# A nanobody interface with a DUF4314 protein

The starting design is a nanobody that rests its CDR3 loop, part of CDR2 and the neighbouring framework against strands and loops of its target, a DUF4314 domain-containing protein from Planctomycetaceae. All structures and effects described here are predicted, and none is measured.

Target: MAGKTLTKLTAGTKVRVKDGTPLPEFPDTDCGGWTGEIMEHIGKKSSPRYVLQWDDNTVAQFDEEYIAQCEEKKLFHLMACFEAEELEVAE

Starting design: EVQLVESGGGLVQAGGSLGLSCSASGLTFSKYDMGWYRQAPGKQREFVARISPDGITNYADTVKGRFTISRDNAKNTVYLQMNSLKPEDTAVYYCSSIKGNYPFYWGQGTLVTVSS

The two are predicted to dock like this:
């Protein structure tokens, strides 16, 4: 059956980060394949960015050193923000 | 180093009002979207309000008409005026900032307790 054209991710949509996407503030970390849920969008309609919360499967791979580095940088390790082209819908 | 420091939290009766503020340092404040999130015990952190550098606001449906976000770029401060408070508004309130698609900075939070 023909799929829907998805032009905007809505709150509650489950998403996956596309392969080859560096984690913000951690440029040596590829967060491709990490999964989460859209909380809200920000920015212009023509260039929306999405705030997402990582799901339990993704959070389970975070170690104490990573969490401590997030705290040092004033980042909340359970959330991140990505552009639409860095994300894809997941099941 | 970036720091976001919230203040103004406390205990308030249902129906009352409370104002929160967040001082930002270590960033060019006028270039950042500023926002408020909250986290109630045992729940996920949720969006409350956001304000762009140009003053465009956005609110979660649960707070529209009761909460007002504002900013003073000269003082590097964002505010949240909370009116008609309900017990359901009890949470730790976090200040946040973002420019472009990163970084998404967070404060340490300030507790707001609304009693019936």
């Amino acid at each position: 059956m023909a799929g829907k054209t998805l032009t905007k991710l809505t709150a509650g949509t489950k998403v996956r980060v596309k392969d080859g996407t560096p984690l913000p503030e951690f440029p040596d970390t590829d967060c491709g394949g990490w999964t989460g849920e859209i909380m809200e969008h920000i920015g212009k309609k023509s260039s929306p960015r999405y705030v997402l919360q990582w799901d339990d499967n993704t959070v389970a791979q975070f170690d104490e050193e990573y969490i401590a580095q997030c705290e040092e940088k004033k980042l909340f390790h359970l959330m991140a923000c990505f552009e639409a082209e860095e994300l894809e819908v997941a099941e | 180093e970036v720091q976001l420091v919230e203040s103004g939290g406390g205990l308030v009766q249902a129906g009352g009002s409370l104002g929160l503020s967040c001082s930002a340092s270590g960033l060019t404040f006028s270039k950042y979207d500023m926002g408020w999130y909250r986290q109630a015990p045992g729940k996920q952190r949720e969006f409350v309000a956001r304000i762009s550098p140009d003053g465009i606001t956005n609110y979660a449906d649960t707070v529209k008409g009761r909460f007002t976000i504002s900013r003073d770029n000269a003082k590097n401060t964002v505010y949240l005026q909370m009116n008609s408070l309900k017990p359901e508004d009890t949470a730790v309130y976090y200040c946040s900032s973002i420019k472009g698609n990163y970084p998404f900075y967070w404060g340490q939070g300030t507790l707001v307790t609304v009693s019936s």

Numbering is sequential along each chain, without an antibody scheme. Binder Tyr37 hydrogen-bonds to target Glu40, which also forms a salt bridge with binder Arg50. CDR3 spreads across target Pro24, Glu25, Arg49, Val51 and Cys81, while binder Tyr105 and Trp106 lie along the target's Lys74–Phe76 loop. Every mutation is made in the binder, on the best design so far, called the working design.

## The middle of CDR3

The Pro103Ile variant is predicted to bind far more tightly than the starting design. Proline lies against target Glu25, whereas isoleucine meets target Met79 and forms a backbone hydrogen bond with target Phe76. Replacing proline frees the backbone and supplies an amide hydrogen, which may explain the gain. This becomes the working design.

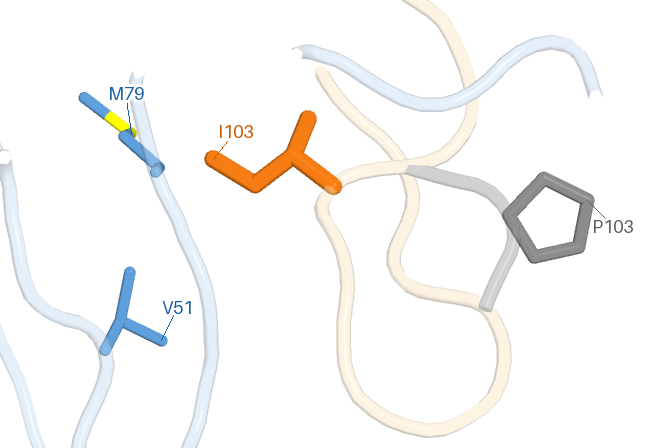
Pro103Ile near target Val51 and Met79, with the old binder overlaid on the new pose (old side chain gray, new orange, target blue). Dashes in these pictures mark polar contacts in a single prediction; the text follows the consensus of the predictions, so the two can differ.

Owing to Ile103Pro and Phe104Gln, the modelled complex weakens greatly. Position 103 loses its hold on target Phe76 and Met79, and Gln104 only grazes target Lys74, where phenylalanine packs. This fits a penalty for proline, although glutamine's share is unknown.

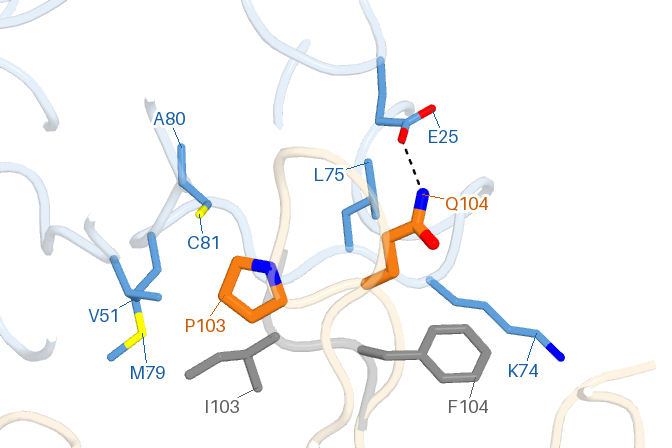
Ile103Pro and Phe104Gln among target Lys74, Leu75 and Met79.

Should the binder carry Asn58Thr and Tyr102Pro, its predicted affinity falls. Position 58 loses a marginal contact with target His41. Pro102 meets target Pro24 and Cys81 but lacks tyrosine's hydrogen bond to the Pro24 backbone and its contacts with target Glu25, Leu75 and Ala80, plausibly the greater loss.

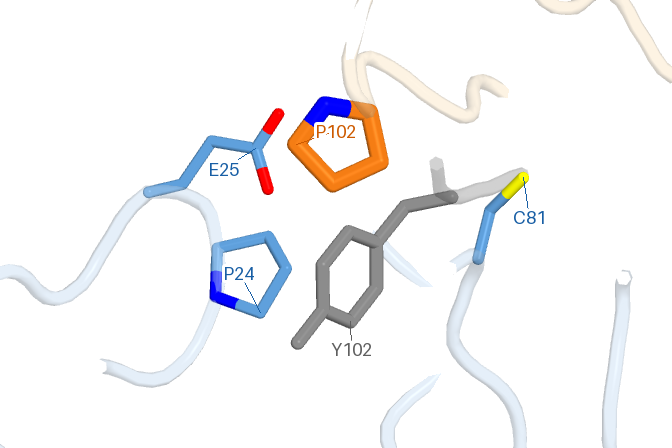
Tyr102Pro near target Pro24, Glu25 and Cys81, with the old binder overlaid on the new pose.

The variant with Tyr102Leu and Phe104Leu is expected to bind more tightly than the working design. Leu102 gives up tyrosine's hydrogen bond but nestles among target Pro24, Arg49, Cys81, Phe82 and Glu83. Position 104 moves from target Lys74 to the nonpolar Val51. The leucines may fit these surfaces better than aromatic rings do, and both are carried forward.

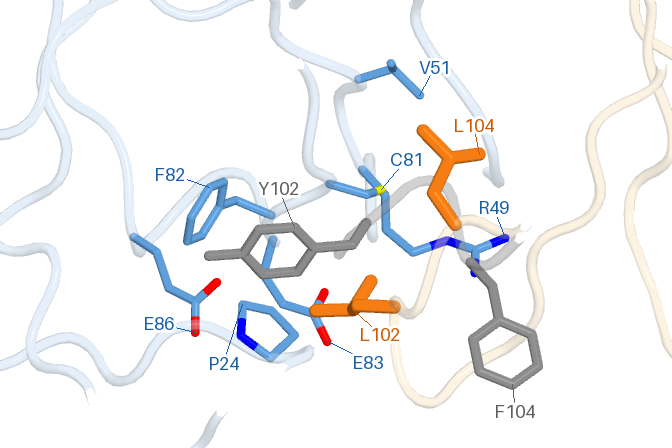
Tyr102Leu and Phe104Leu near target Pro24, Val51 and Cys81, with the old binder overlaid on the new pose.

With Leu102Tyr and Ile103Thr, the complex is predicted to weaken. Tyr102 hydrogen-bonds to target Glu83 but leaves target Pro24, Arg49 and Phe82. Ile103 now rests on target Glu25, as does threonine. The new bond apparently cannot offset the reduced packing, the more polar residue at 103, or both.

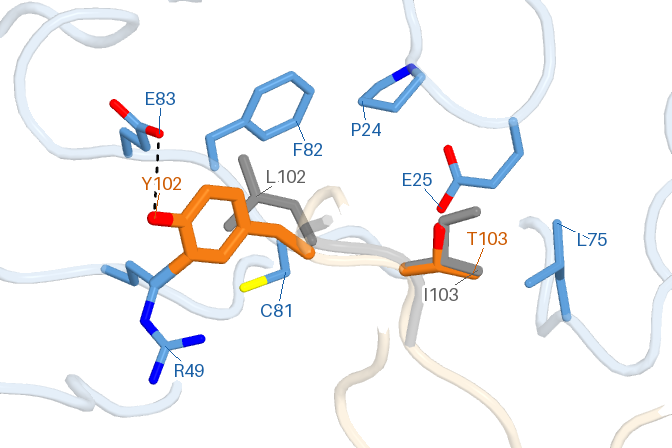
Leu102Tyr and Ile103Thr near target Pro24, Glu25, Cys81 and Glu83.

## The target's strands and the facing loops

If the binder carries Asp33Gly and Leu104Val, its computed affinity drops sharply. In the working design, Asp33 contacts target Ile42 and Leu104 contacts target Val51. Shortening both could remove support, but the variant cannot be placed reliably on the target, so its contacts are unknown.

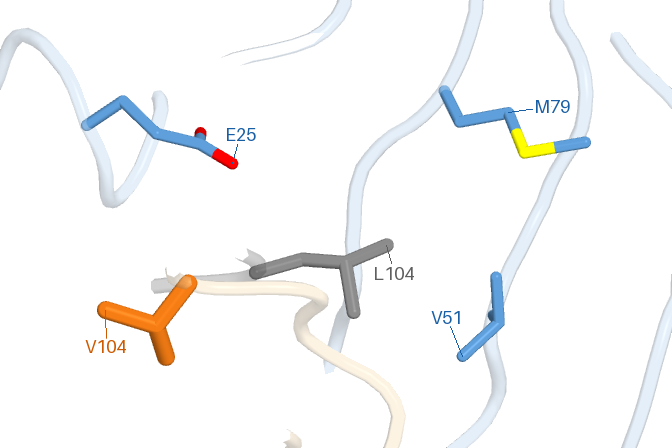
Leu104Val near target Glu25, Val51 and Met79, with the variant overlaid on the earlier pose.

The Arg50Phe variant is predicted to bind far less tightly than the working design. Phenylalanine keeps contact with target Ile42 but cannot form arginine's salt bridge to target Glu40. The binder shifts, and its Tyr37 also loses Glu40, suggesting that the charge pair helps position the framework.

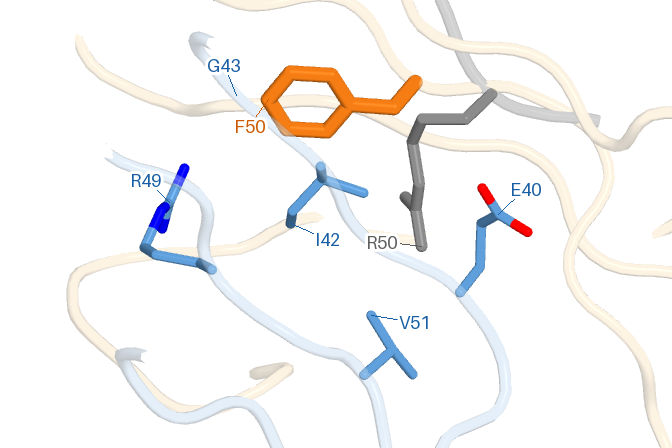
Arg50Phe beside target Glu40 and Ile42.

Owing to Gly100Asn and Ile103His, the modelled complex weakens. Position 100 loses its faint contact with target Arg49. His103 stays on target Glu25, adding a hydrogen bond to it and a contact with target Pro24. However, binder Ile98 and Leu102 both leave target Cys81, so disturbed packing nearby may outweigh these additions.

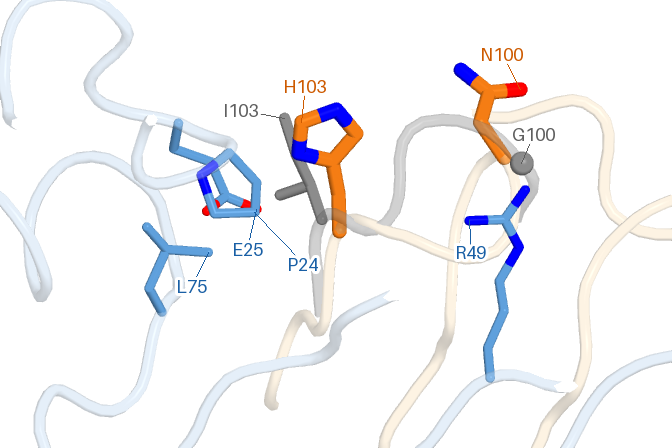
Gly100Asn and Ile103His near target Pro24, Glu25, Arg49 and Leu75.

Should the binder carry Asn58Ser and Asn101Asp, its predicted affinity holds about steady. Position 58 stops brushing target His41, and either residue at 101 only skims target Pro24. Both positions appear peripheral, and the working design is unchanged.

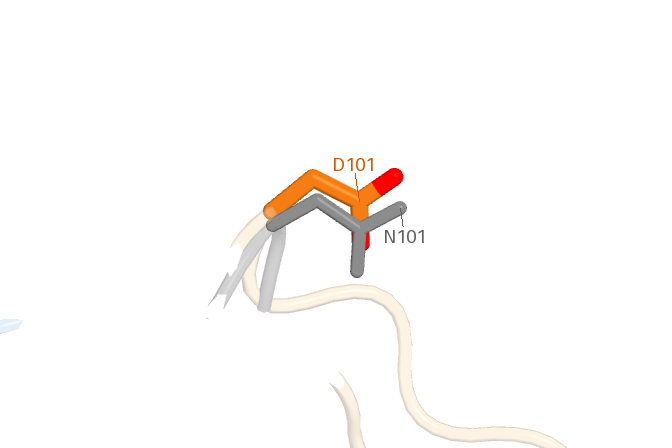
Asn101Asp, with no target residue close enough to draw.

The variant with Arg50Trp and Asn101Asp is expected to bind less tightly than the working design. Trp50 retains target Ile42 but forfeits the salt bridge to target Glu40. Asp101 again only skims target Pro24 and is tolerated in the previous variant, making the loss of arginine the likelier cause.

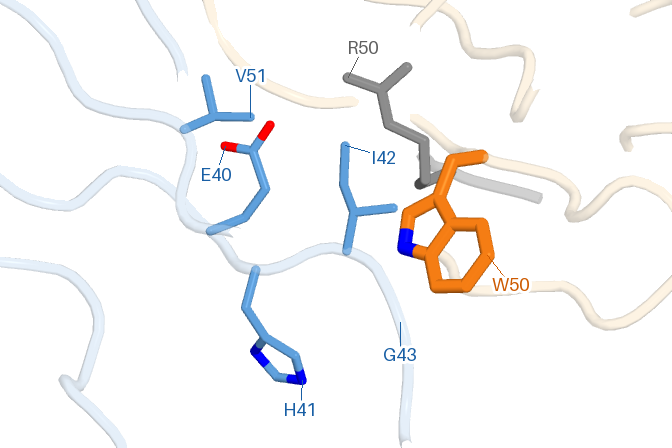
Arg50Trp beside target Glu40, His41 and Ile42.

With Arg50Tyr and Leu104Val, the computed complex weakens greatly. Tyr50 trades the salt bridge to target Glu40 for a hydrogen bond to the backbone of target Gly43, and Val104 leaves target Val51. The binder shifts, and its Tyr37 again loses Glu40. Either mutation could contribute.

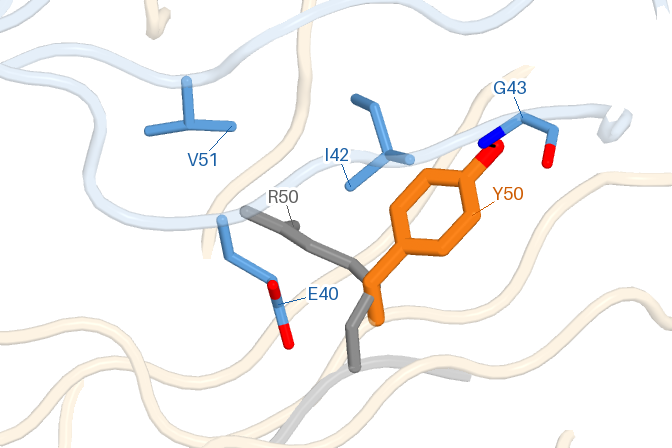
Arg50Tyr beside target Glu40, Ile42 and Gly43.

## Along CDR3 and into CDR1

If the binder carries Lys99Arg and Leu102Phe, its predicted affinity falls. Position 99 loses a backbone hydrogen bond to target Arg49. Phe102 contacts target Pro24 and Glu25 but abandons Arg49 and the Cys81–Glu83 stretch. As with tyrosine, the ring may fit leucine's site poorly, although its effect is not isolated.

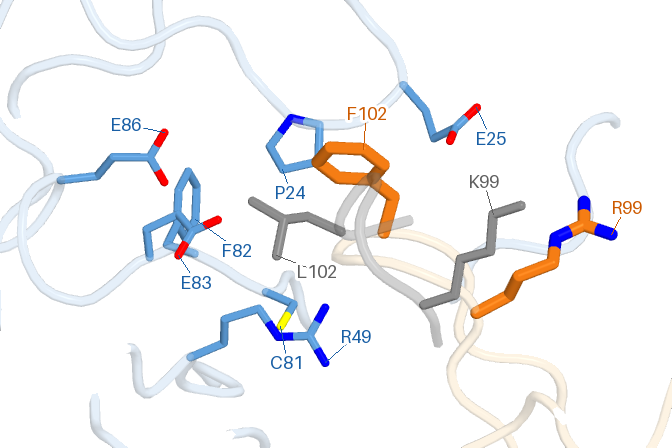
Lys99Arg and Leu102Phe near target Pro24, Glu25, Arg49 and Cys81.

The variant with Ile98Val and Gly100Ser is predicted to bind more tightly than the working design. Val98 keeps target Cys81, while Ser100 brushes target Glu83 as well as Arg49. These local differences explain little, but the loop may settle better overall: binder Leu104 gains target Met79 and Ala80. The backbone of binder Val2 also hydrogen-bonds to target Lys74. Both mutations are carried forward.

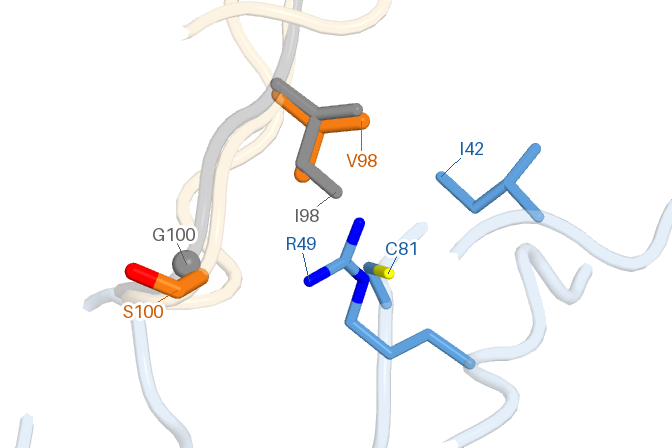
Ile98Val and Gly100Ser near target Ile42, Arg49 and Cys81.

Owing to Tyr105Asp, the modelled complex weakens greatly. Aspartate makes a backbone hydrogen bond with target Lys74 but loses tyrosine's packing against Lys74 and Leu75. The pose changes, separating binder Gln44 from target Gln53 and binder Arg45 from target Phe76. A broad ring seems to suit this site better than a negative charge, despite the nearby lysine.

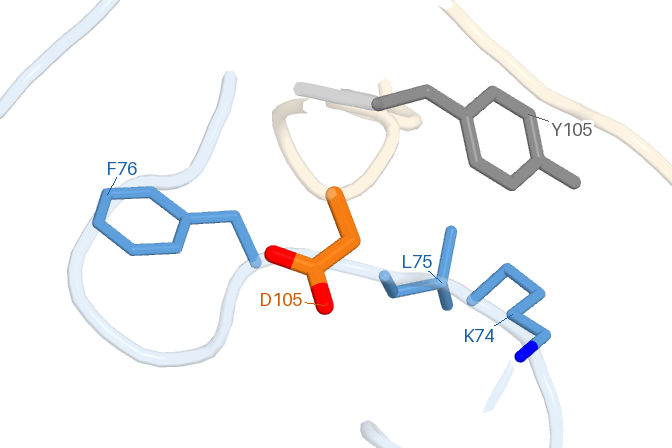
Tyr105Asp near target Lys74, Leu75 and Phe76, with the old binder overlaid on the new pose.

Should the binder carry Asp33Glu and Ile103Val, its expected affinity stays about the same. Either acid at 33 contacts target Ile42 and forms a salt bridge with target Arg49, and either branched residue at 103 rests on target Glu25. Chemistry and contacts are conserved, and neither mutation is adopted.

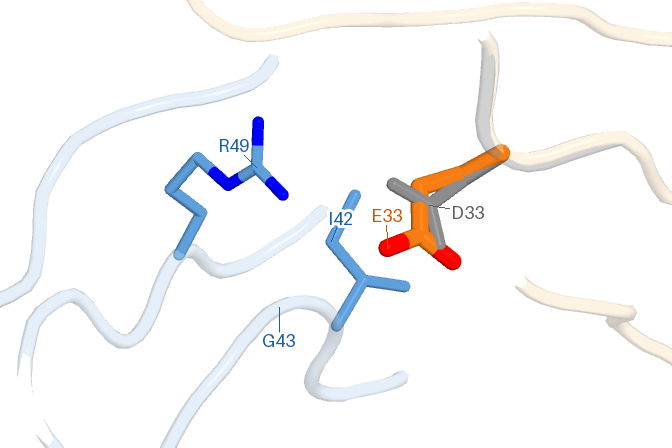
Asp33Glu beside target Ile42, Gly43 and Arg49.

The Leu102Ile variant is predicted to bind far less tightly than the working design. Isoleucine touches the same target residues as leucine, although binder Val98 loses target Cys81. The contacts do not explain so large an effect; branching closer to the backbone may strain the loop.

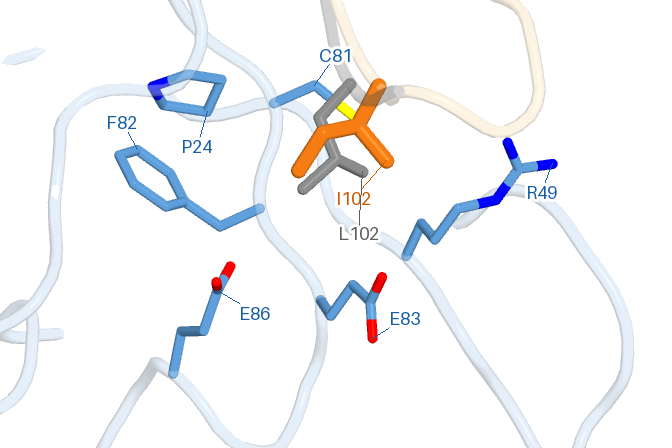
Leu102Ile among target Pro24, Arg49, Cys81, Phe82 and Glu83.

## The whole interface

The best design combines Ile98Val, Gly100Ser, Tyr102Leu, Pro103Ile and Phe104Leu. Its interface is confidently modelled, and it is predicted to bind far more tightly than the starting design.

Final design: EVQLVESGGGLVQAGGSLGLSCSASGLTFSKYDMGWYRQAPGKQREFVARISPDGITNYADTVKGRFTISRDNAKNTVYLQMNSLKPEDTAVYYCSSVKSNLILYWGQGTLVTVSS

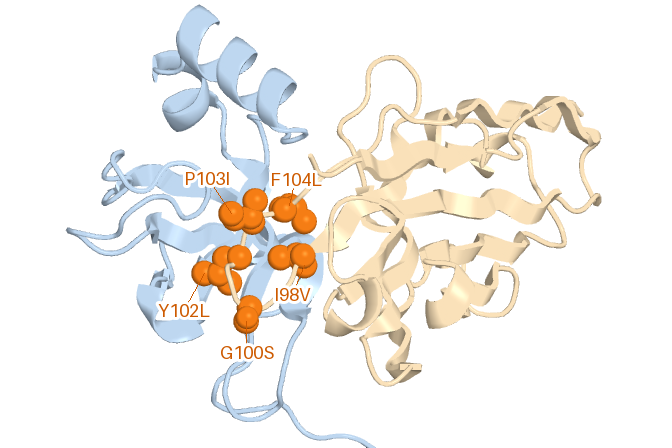
The final complex, with the target pale blue, the binder pale orange and the mutated side chains as orange spheres.

Against this target, the predictions favor an aliphatic CDR3 core of precise shape. Binder position 102 suits leucine, lodged between target Pro24, Arg49 and Cys81–Glu83. Position 103 accepts isoleucine or valine, and Leu104 covers target Val51, Met79 and Ala80. Binder Val98 and Ser100 are favored as a pair.

Around this core, the predictions favor binder Arg50 and Tyr37 engaging target Glu40, an acid at 33 facing target Arg49, and binder Tyr105, beside the unvaried Trp106, on the target's Lys74–Phe76 loop. Binder positions 58 and 101 appear more tolerant.

The predictions most clearly disfavor aromatic replacements for binder Arg50, isoleucine at 102, proline at 103 and aspartate at 105. Rings at 102, polar residues at 103, glycine at 33 and valine at 104 also look unfavorable, though only from paired mutations. An added hydrogen bond generally appears a poor trade for close packing or the salt bridge to target Glu40.